# Antibody Fv mutations at a binding site on a Bradyrhizobium histidine kinase

Target, a Bradyrhizobium histidine kinase or one domain of it: MNINPASRIIAELRPKYEIKIDLDERCFLFPAGKSVSQLLLLSDGHTILIDAVYPFNQARTPPRLAALDLDDAREFGRRLVEAVHTARTQLVGTNGIRISINVIANGYHLQFGDMNAATELFLGTGCIWRVCQGLLRIVDLIAPIESN

Starting Fv: VH: EVQLQESGPSLVKPSQTLSLTCSVTGDSESSGVMSWIRKFPGNKLEYMGYILDDRDIFYHPSLKSRISITRDTSKNQHYLQLSSVTTEDTATYYCANFLRDYWGEGTLVTVSA VL: DIVLTQSPATLSVTPGDSVSLSCRASQSIGNPVHWYQQKSHESPRLLIKYASRSVSGIPSRFSGSGSGTDFTLSINSVETEDFGMYFCQQNSVNPITFGGGTKLEIK

The predicted pose of the binder on its target:
């Protein structure tokens, strides 16, 4: 029995922060090609978990996409902006590649984990901005920029 | 594991409409996104188009006047229609997932008088 | 349309040789270039994605490099099962296009 990513988060972290990112554009997890309704960002202040949420009562639990420290999460948000502005692939990770953000025709293809991980997410152009906003919000909740 | 299988007639006469079905089985219950690709005699591959959902469909510009890609999510099937075929449409036709990580077995369609 | 030019068209080698297959784009396209193998009577199999990234289940003797306009698939120590067609494919600009292929055959 696969453990629900949200249940694992609750059991492993005591989350202090939660951001729900509604994905009402064309966003899909691969290889199954299954639509994703939300990304769930959960954090205890040190680790940020990124979980997918399928629409409605699905038979399968989606995998956890990433578990990032604050530096990698900040870099992820920064690299998403760069991917949009430059239209070039971006790589995230202080200790190896945690996330690749690939710019392709029609949108963005994200790969999570190392090169052998099977988890991939396609984000339509509108969805990527929602993900950027969610990441920036949770990072700011955890570590607000001082001297505003 | 997701499996893709093309089906349809192997022989079509010129000027008729070629119609193919891609059946999706395995882990995908609501049918993902799909690409259609064909391989001509002589090993030339042509990307024909894709469907993400009913509102987001791409057709190769050279085929746009003749091609239709649709789906029925309740049956986990995708459909390709190519109208007004000529002998130049003779090819092996494949469906593949949107990212082309994996492909169906392919089905040879011959257009001949 | 982006034209991908593969060379050589045919490459004859002995098992154990190491080879490089070229794919050149008609304009700069970054790294969404993928490599496929197709053997007779089989469907294409993805070998390398995004120019240089490995694919699960593909032998490590396959590797890729390049960006922009020039891309290379390398096969270190060709095995008898490697003979067949090799295609590059770009996904940077619609329409998605394939190269003309390189046939790898036994000498």
């Amino acid at each position: 029995m696969n453990i629900n990513p949200a249940s694992r988060i609750i059991a492993e972290l005591r989350p202090k922060y939660e951001i729900k990112i509604d994905l009402d554009e064309r966003c899909f997890l691969f290889p199954a090609g299954k639509s994703v309704s939300q990304l769930l960002l959960l954090s205890d202040g040190h680790t940020i978990l990124i979980d997918a949420v399928y629409p409605f009562n699905q038979a399968r639990t989606p995998p956890r996409l990433a578990a990032l420290d604050l530096d990698d999460a900040r870099e992820f948000g920064r690299r998403l902006v760069e991917a949009v502005h430059t239209a070039r692939t971006q790589l995230v990770g202080t200790n190896g590649i945690r996330i690749s953000i690939n710019v392709i025709a029609n949108g963005y293809h994200l790969q999570f984990g190392d090169m052998n991980a099977a988890t991939e997410l396609f984000l339509g152009t509108g969805c990527i901005w929602r993900v950027c906003q969610g990441l920036l919000r949770i990072v700011d909740l955890i570590a607000p920029i001082e001297s505003n | 594991e997701v499996q893709l299988q093309e089906s349809g007639p192997s022989l079509v006469k010129p000027s008729q409409t070629l119609s193919l079905t891609c059946s999706v089985t395995g882990d995908s219950e609501s049918s993902g996104v799909m690409s259609w690709i064909r391989k001509f005699p002589g090993n030339k591959l042509e990307y024909m188009g894709y469907i993400l959902d009913d509102r987001d469909i791409f057709y190769h510009p050279s085929l746009k006047s003749r091609i239709s890609i649709t789906r029925d999510t309740s049956k986990n099937q995708h459909y390709l229609q190519l109208s007004s075929v000529t002998t130049e449409d003779t090819a092996t036709y494949y469906c593949a997932n949107f990212l082309r990580d994996y492909w169906g077995e392919g089905t040879l369609v011959t257009v001949s008088a | 349309d982006i034209v991908l030019t593969q060379s050589p068209a045919t490459l004859s080698v002995t098992p154990g040789d190491s080879v490089s297959l070229s794919c050149r784009a008609s304009q700069s396209i970054g790294n969404p270039v993928h490599w496929y193998q197709q053997k007779s009577h089989e469907s294409p199999r993805l070998l390398i994605k995004y120019a240089s990234r490995s694919v699960s289940g593909i032998p490590s003797r396959f590797s890729g490099s390049g960006s922009g306009t020039d891309f290379t698939l390398s096969i270190n120590s060709v095995e008898t099962e490697d003979f067949g067609m090799y295609f590059c494919q770009q996904n940077s600009v619609n329409p998605i296009t394939f190269g003309g292929g390189t046939k790898l055959e036994i000498k």

The site consists of strands bearing target F28, F30, I104, H109 and F122, and loops bearing target R26, A105 and N106. The heavy chain (HC) covers the three phenylalanines and forms a salt bridge with target R26. The light chain (LC) lies against target I104 and hydrogen bonds to the residues around it.

Numbering is sequential within each chain. Each candidate is compared with the parent, the best design up to that point. All structures are modeled, so every binding effect is a prediction rather than a measurement.

## LC N94I

LC N94, in CDR-L3, hydrogen bonds to target N106. The predicted binding change for LC N94I is a large decrease, and the parent is retained. The variant cannot be placed reliably on the target. The lost amide or the awkward fit of a β-branched side chain may be responsible.

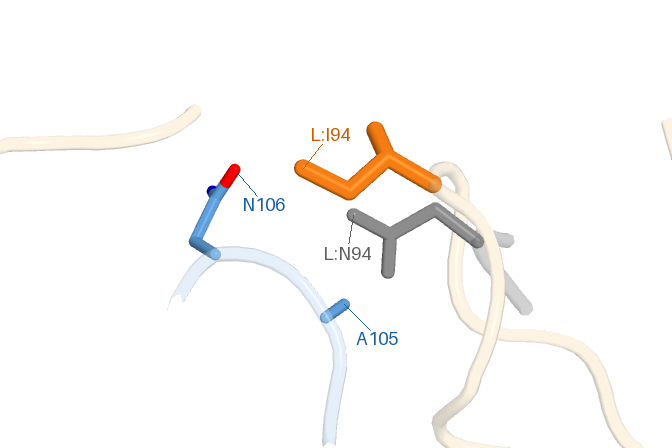
LC N94I is shown with target A105 and N106, with the old side chain in gray, the new one in orange and target residues in blue. Only one of the repeated predictions is pictured each time, with dashes for its possible hydrogen bonds; some don't hold up in repeat predictions, and the text doesn't count them.

## LC V93K

LC V93, also in CDR-L3, only grazes target A105. Carrying LC V93K, the Fv is expected to attach about as firmly as the parent, and the mutation is not kept. Lysine makes the same marginal contact, suggesting that this side chain contributes little.

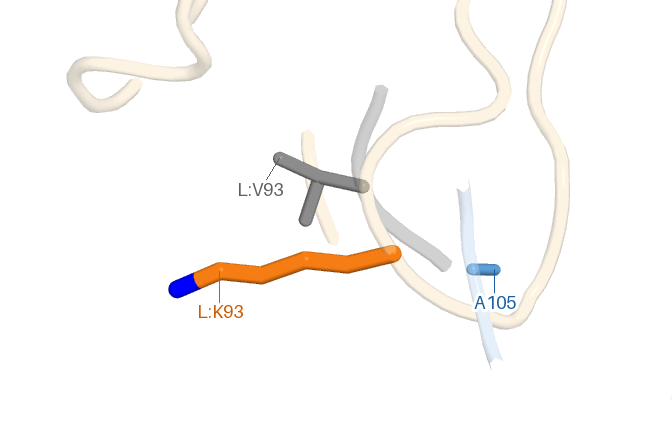
LC V93K is shown with target A105.

## LC V93R and LC N94L

This candidate replaces both LC V93, near target A105, and LC N94, which hydrogen bonds to target N106. The variant shows essentially unchanged predicted binding and is set aside.

Arginine still only brushes target A105, leucine packs against it, and HC E29 gains a salt bridge with target K34. The hydrogen bond from LC N94 is therefore dispensable in this setting. Leucine may fit where isoleucine does not, although compensation by the arginine cannot be excluded.

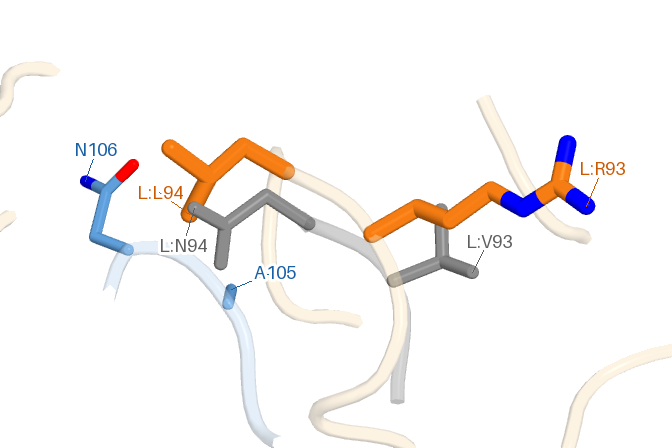
LC V93R and LC N94L are shown with target A105 and N106.

## LC N91K

LC N91, in CDR-L3, rests against target I104 and shares a backbone hydrogen bond with target A105. Computed binding for LC N91K is much weaker, so the parent stands. No dependable bound arrangement emerges. A long, charged side chain plausibly fits poorly beside the hydrophobic isoleucine and disturbs the backbone pairing.

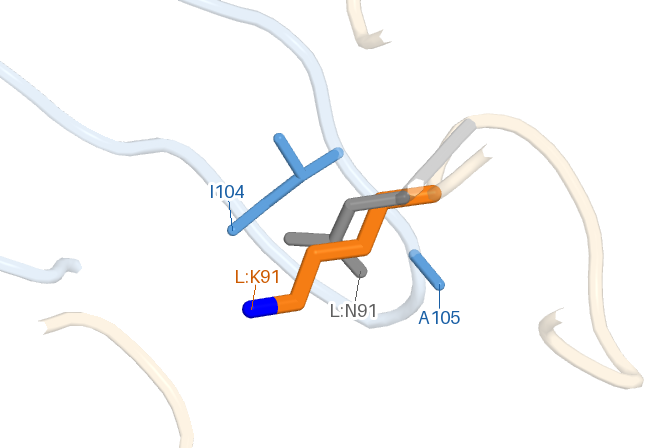
LC N91K is shown with target I104 and A105.

## LC P32G

LC P32, in CDR-L1, lightly contacts target V103 and I104. With LC P32G, the modeled complex appears far less stable than the parent, and proline stays. The variant's position on the target is uncertain. Such light contacts hardly explain the loss, which may instead reflect a loop loosened by exchanging the most constrained residue for the most flexible.

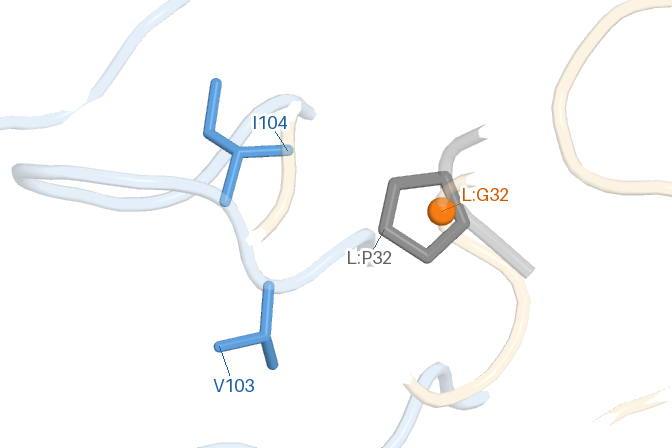
LC P32G is shown with target V103 and I104.

## HC V33P

HC V33, in CDR-H1, sits against target F28 and F30. The predicted effect of HC V33P is an increase in binding, and this candidate becomes the parent.

Proline keeps both aromatic contacts and adds target G33, while HC L52 loses its contact with target F122. The compact, nonpolar ring probably suits the phenylalanine surface, and its restricted backbone may help hold the loop in its bound shape.

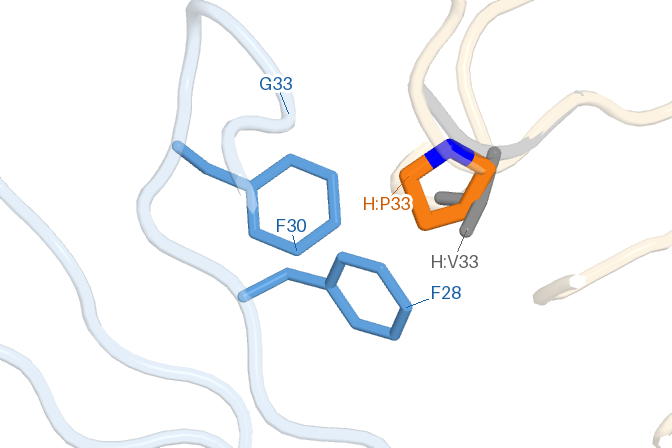
HC V33P is shown with target F28, F30 and G33.

## LC K49R

The framework residue LC K49 forms a salt bridge with target E120. Carrying LC K49R, the Fv is predicted to attach more firmly, and the mutation is carried forward.

The salt bridge persists, and LC R53 gains packing against target M115. Since the charge is unchanged, the benefit may come from arginine's longer reach and its planar guanidinium group, which pairs well with a carboxylate.

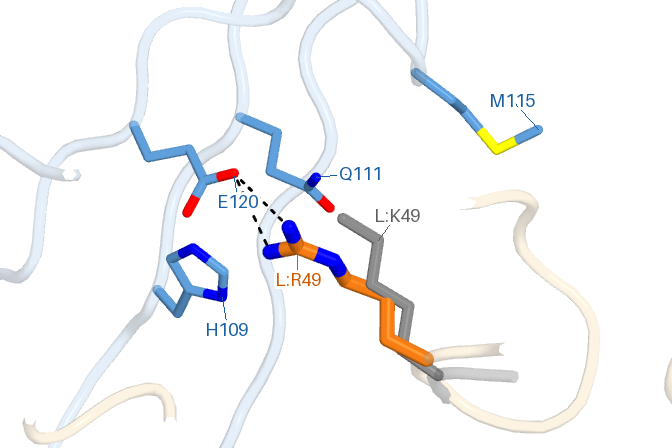
LC K49R is shown with target H109, Q111, M115 and E120.

## HC E29Q and HC Y102V

In this parent, HC E29 of CDR-H1 forms a salt bridge with target K34 and contacts target R60, while HC Y102 of CDR-H3 lies against target P31. The variant with HC E29Q and HC Y102V shows about the same predicted binding, and neither mutation is kept.

Glutamine touches target K34 without the charge pairing, and valine makes no lasting contact. HC L99 gains target I104 and F122, HC F98 loses target F30, and HC D53 approaches the like-charged target E25. These gains and losses may offset one another.

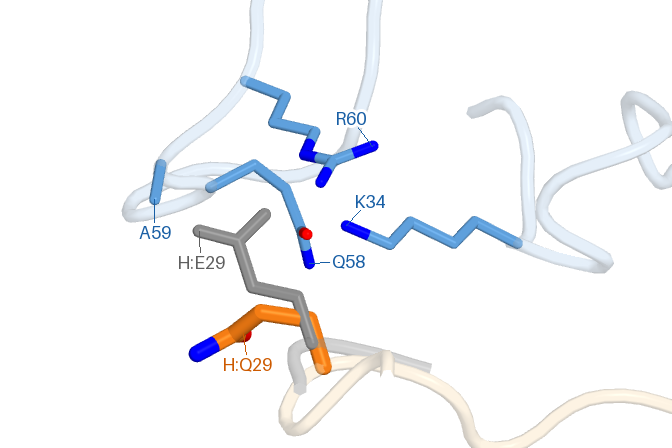
HC E29Q is shown with target K34, Q58, A59 and R60.

## HC F98Y and HC Y102R

Within CDR-H3, HC F98 contacts target F30 and F122, and HC Y102 contacts target P31. Computed binding for HC F98Y with HC Y102R is essentially unaltered, leaving the parent in place.

Tyrosine only skims target F30, I104 and F122, and arginine finds no steady partner. An unfavorable approach between HC R55 and target R26 also disappears. Relief of that repulsion may balance the lost packing, or the packing may simply matter little.

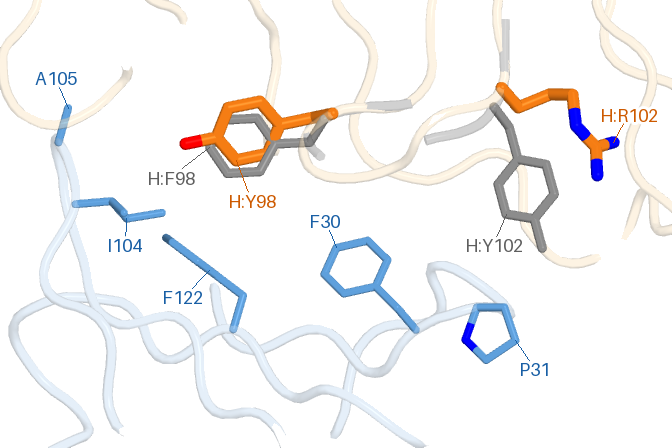
HC F98Y and HC Y102R are shown with target F30, P31, I104, A105 and F122.

## HC P33A and LC S92G

HC P33 packs against target F28, F30 and G33, whereas LC S92 of CDR-L3 just reaches target I104 and A105. Carrying HC P33A and LC S92G, the modeled complex appears less stable than the parent, and both are dropped.

Alanine holds none of proline's contacts, while glycine retains serine's faint ones. HC L99 gains target F122 and HC R100 gains target F30 and P31, but HC E29 loses its salt bridge and HC Y102 leaves target P31. Removal of proline is the likelier cause, though added flexibility from glycine could contribute.

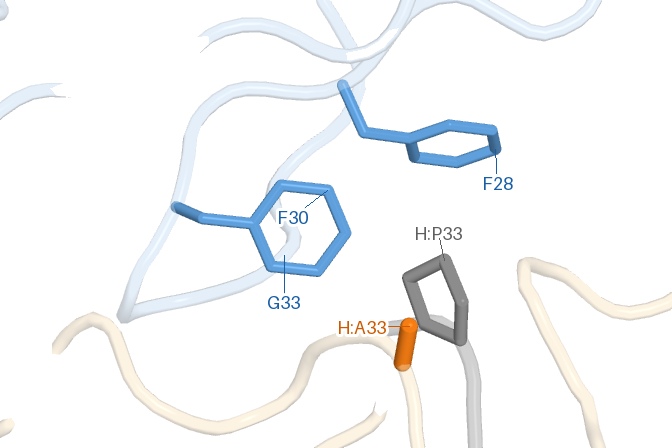
HC P33A is shown with target F28, F30 and G33.

## HC F98E

HC F98E puts a carboxylate in place of the ring that contacts target F30 and F122. The predicted binding change is negligible, and the parent is retained.

Glutamate makes no persistent contact. HC L99 picks up target F122, and HC R100 picks up target F30 and P31. Meanwhile, HC E29 loses its salt bridge, HC P33 its contact with target G33, and HC Y50 its hydrogen bond to target N106. Neighboring CDR-H3 residues seem able to cover the aromatic patch, which may explain the tolerance.

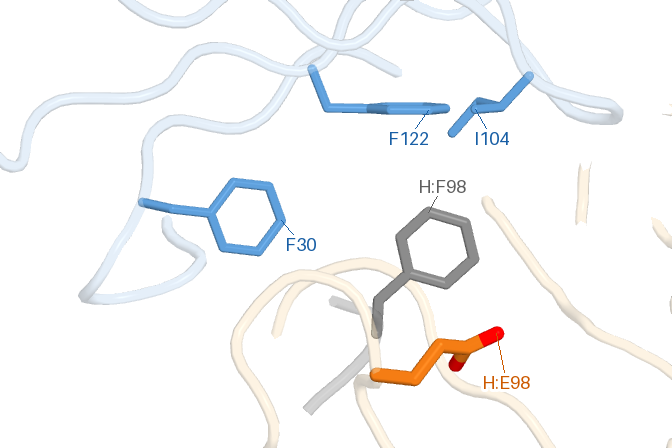
HC F98E is shown with target F30, I104 and F122.

## LC Y50I

LC Y50, in CDR-L2, lies across target N102, I104 and H109 and hydrogen bonds to the histidine. With LC Y50I, the Fv is expected to attach far less firmly, so tyrosine remains. The modeled complex is too uncertain for contacts to be assigned. Isoleucine offers neither a broad ring nor a hydroxyl, suggesting that hydrophobicity alone is insufficient here.

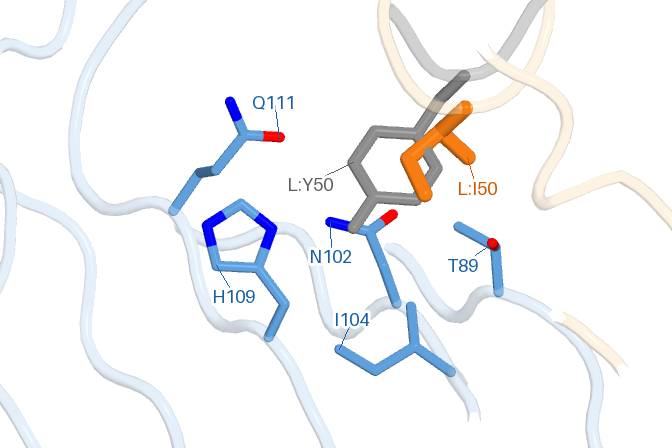
LC Y50I is shown with target T89, N102, I104, H109 and Q111.

## HC D53T and LC R53Q

HC D53, in CDR-H2, contacts target R26. LC R53, in CDR-L2, hydrogen bonds to target S100, N102 and Q111 and touches target M115. The variant with HC D53T and LC R53Q shows better predicted binding and becomes the parent.

Threonine packs against target E25 and R26, while glutamine keeps only the bond to target Q111. HC R55 exchanges its proximity to target R26 for a salt bridge with target E25. Removing a negative charge near that glutamate may favor the new pairing, but neither mutation is tested alone, so their contributions remain unresolved.

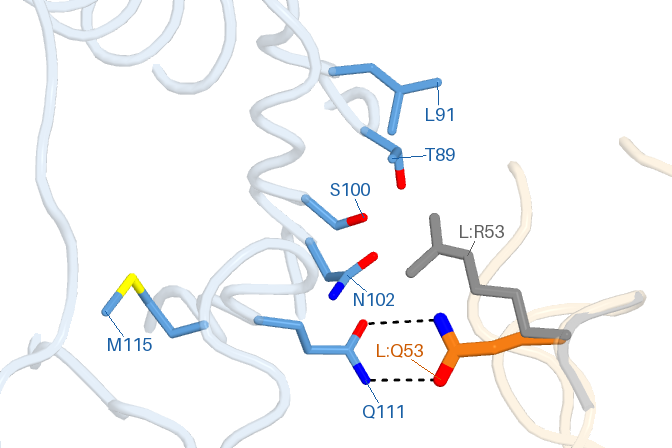
LC R53Q is shown with target T89, L91, S100, N102, Q111 and M115.

## HC E29D

HC E29 now contacts target K34 and shares a backbone hydrogen bond with target A32. Computed binding for HC E29D is about the same, and the mutation is not adopted. The shorter aspartate still reaches target K34 but lacks the backbone bond, which suggests that this bond adds little.

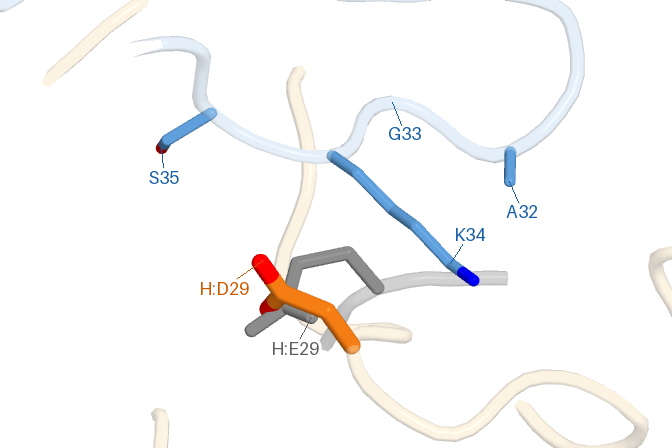
HC E29D is shown with target A32, G33, K34 and S35.

## HC S30A and LC V93K

HC S30, in CDR-H1, has no stable target contact, and LC V93 sits at the edge of target A105. Carrying HC S30A and LC V93K, the modeled complex appears about as stable as the parent, which is retained. Neither position changes its contacts, consistent with both being peripheral.

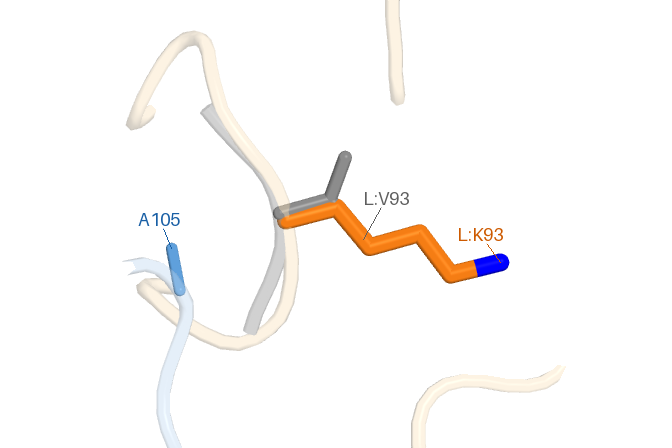
LC V93K is shown beside target A105.

## The design with HC V33P, HC D53T, LC K49R and LC R53Q

Best design overall: VH: EVQLQESGPSLVKPSQTLSLTCSVTGDSESSGPMSWIRKFPGNKLEYMGYILTDRDIFYHPSLKSRISITRDTSKNQHYLQLSSVTTEDTATYYCANFLRDYWGEGTLVTVSA VL: DIVLTQSPATLSVTPGDSVSLSCRASQSIGNPVHWYQQKSHESPRLLIRYASQSVSGIPSRFSGSGSGTDFTLSINSVETEDFGMYFCQQNSVNPITFGGGTKLEIK

With these four mutations, the Fv is predicted to bind far better than the starting design, and its interface is modeled with confidence.

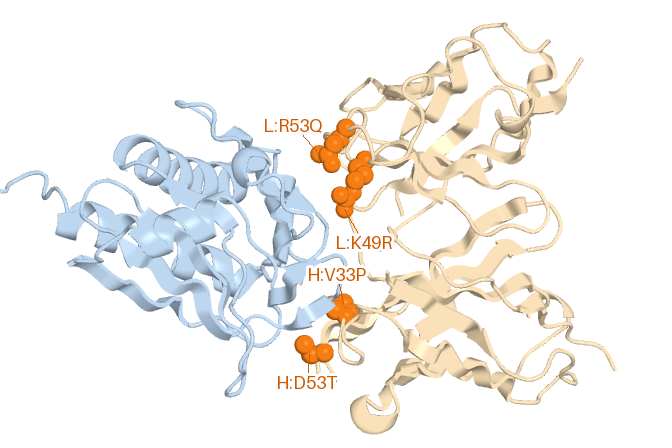
The final complex is shown with the target in pale blue, the Fv in pale orange and the side chains that differ from the start as orange spheres.

## What the predictions favor

Around target I104, A105 and H109, the predictions favor keeping the hydroxyl-bearing ring of LC Y50, the small neutral amide of LC N91 and the rigid LC P32. Against target F28 and F30, they favor proline at HC 33. CDR-H3 covers target F30 and F122 more flexibly and does not require an aromatic residue at HC 98.

Among the polar positions, arginine is preferred to lysine at LC 49, opposite target E120. Neutral threonine at HC 53 and glutamine at LC 53 are favored as a pair, in a design where HC R55 meets target E25 and HC D56 meets target R26. Candidates altering HC 29, HC 30, HC 102 or LC 93 bring no predicted gain.

The changes to avoid, each with a large predicted loss of binding, are isoleucine at LC 50 or LC 94, lysine at LC 91 and glycine at LC 32.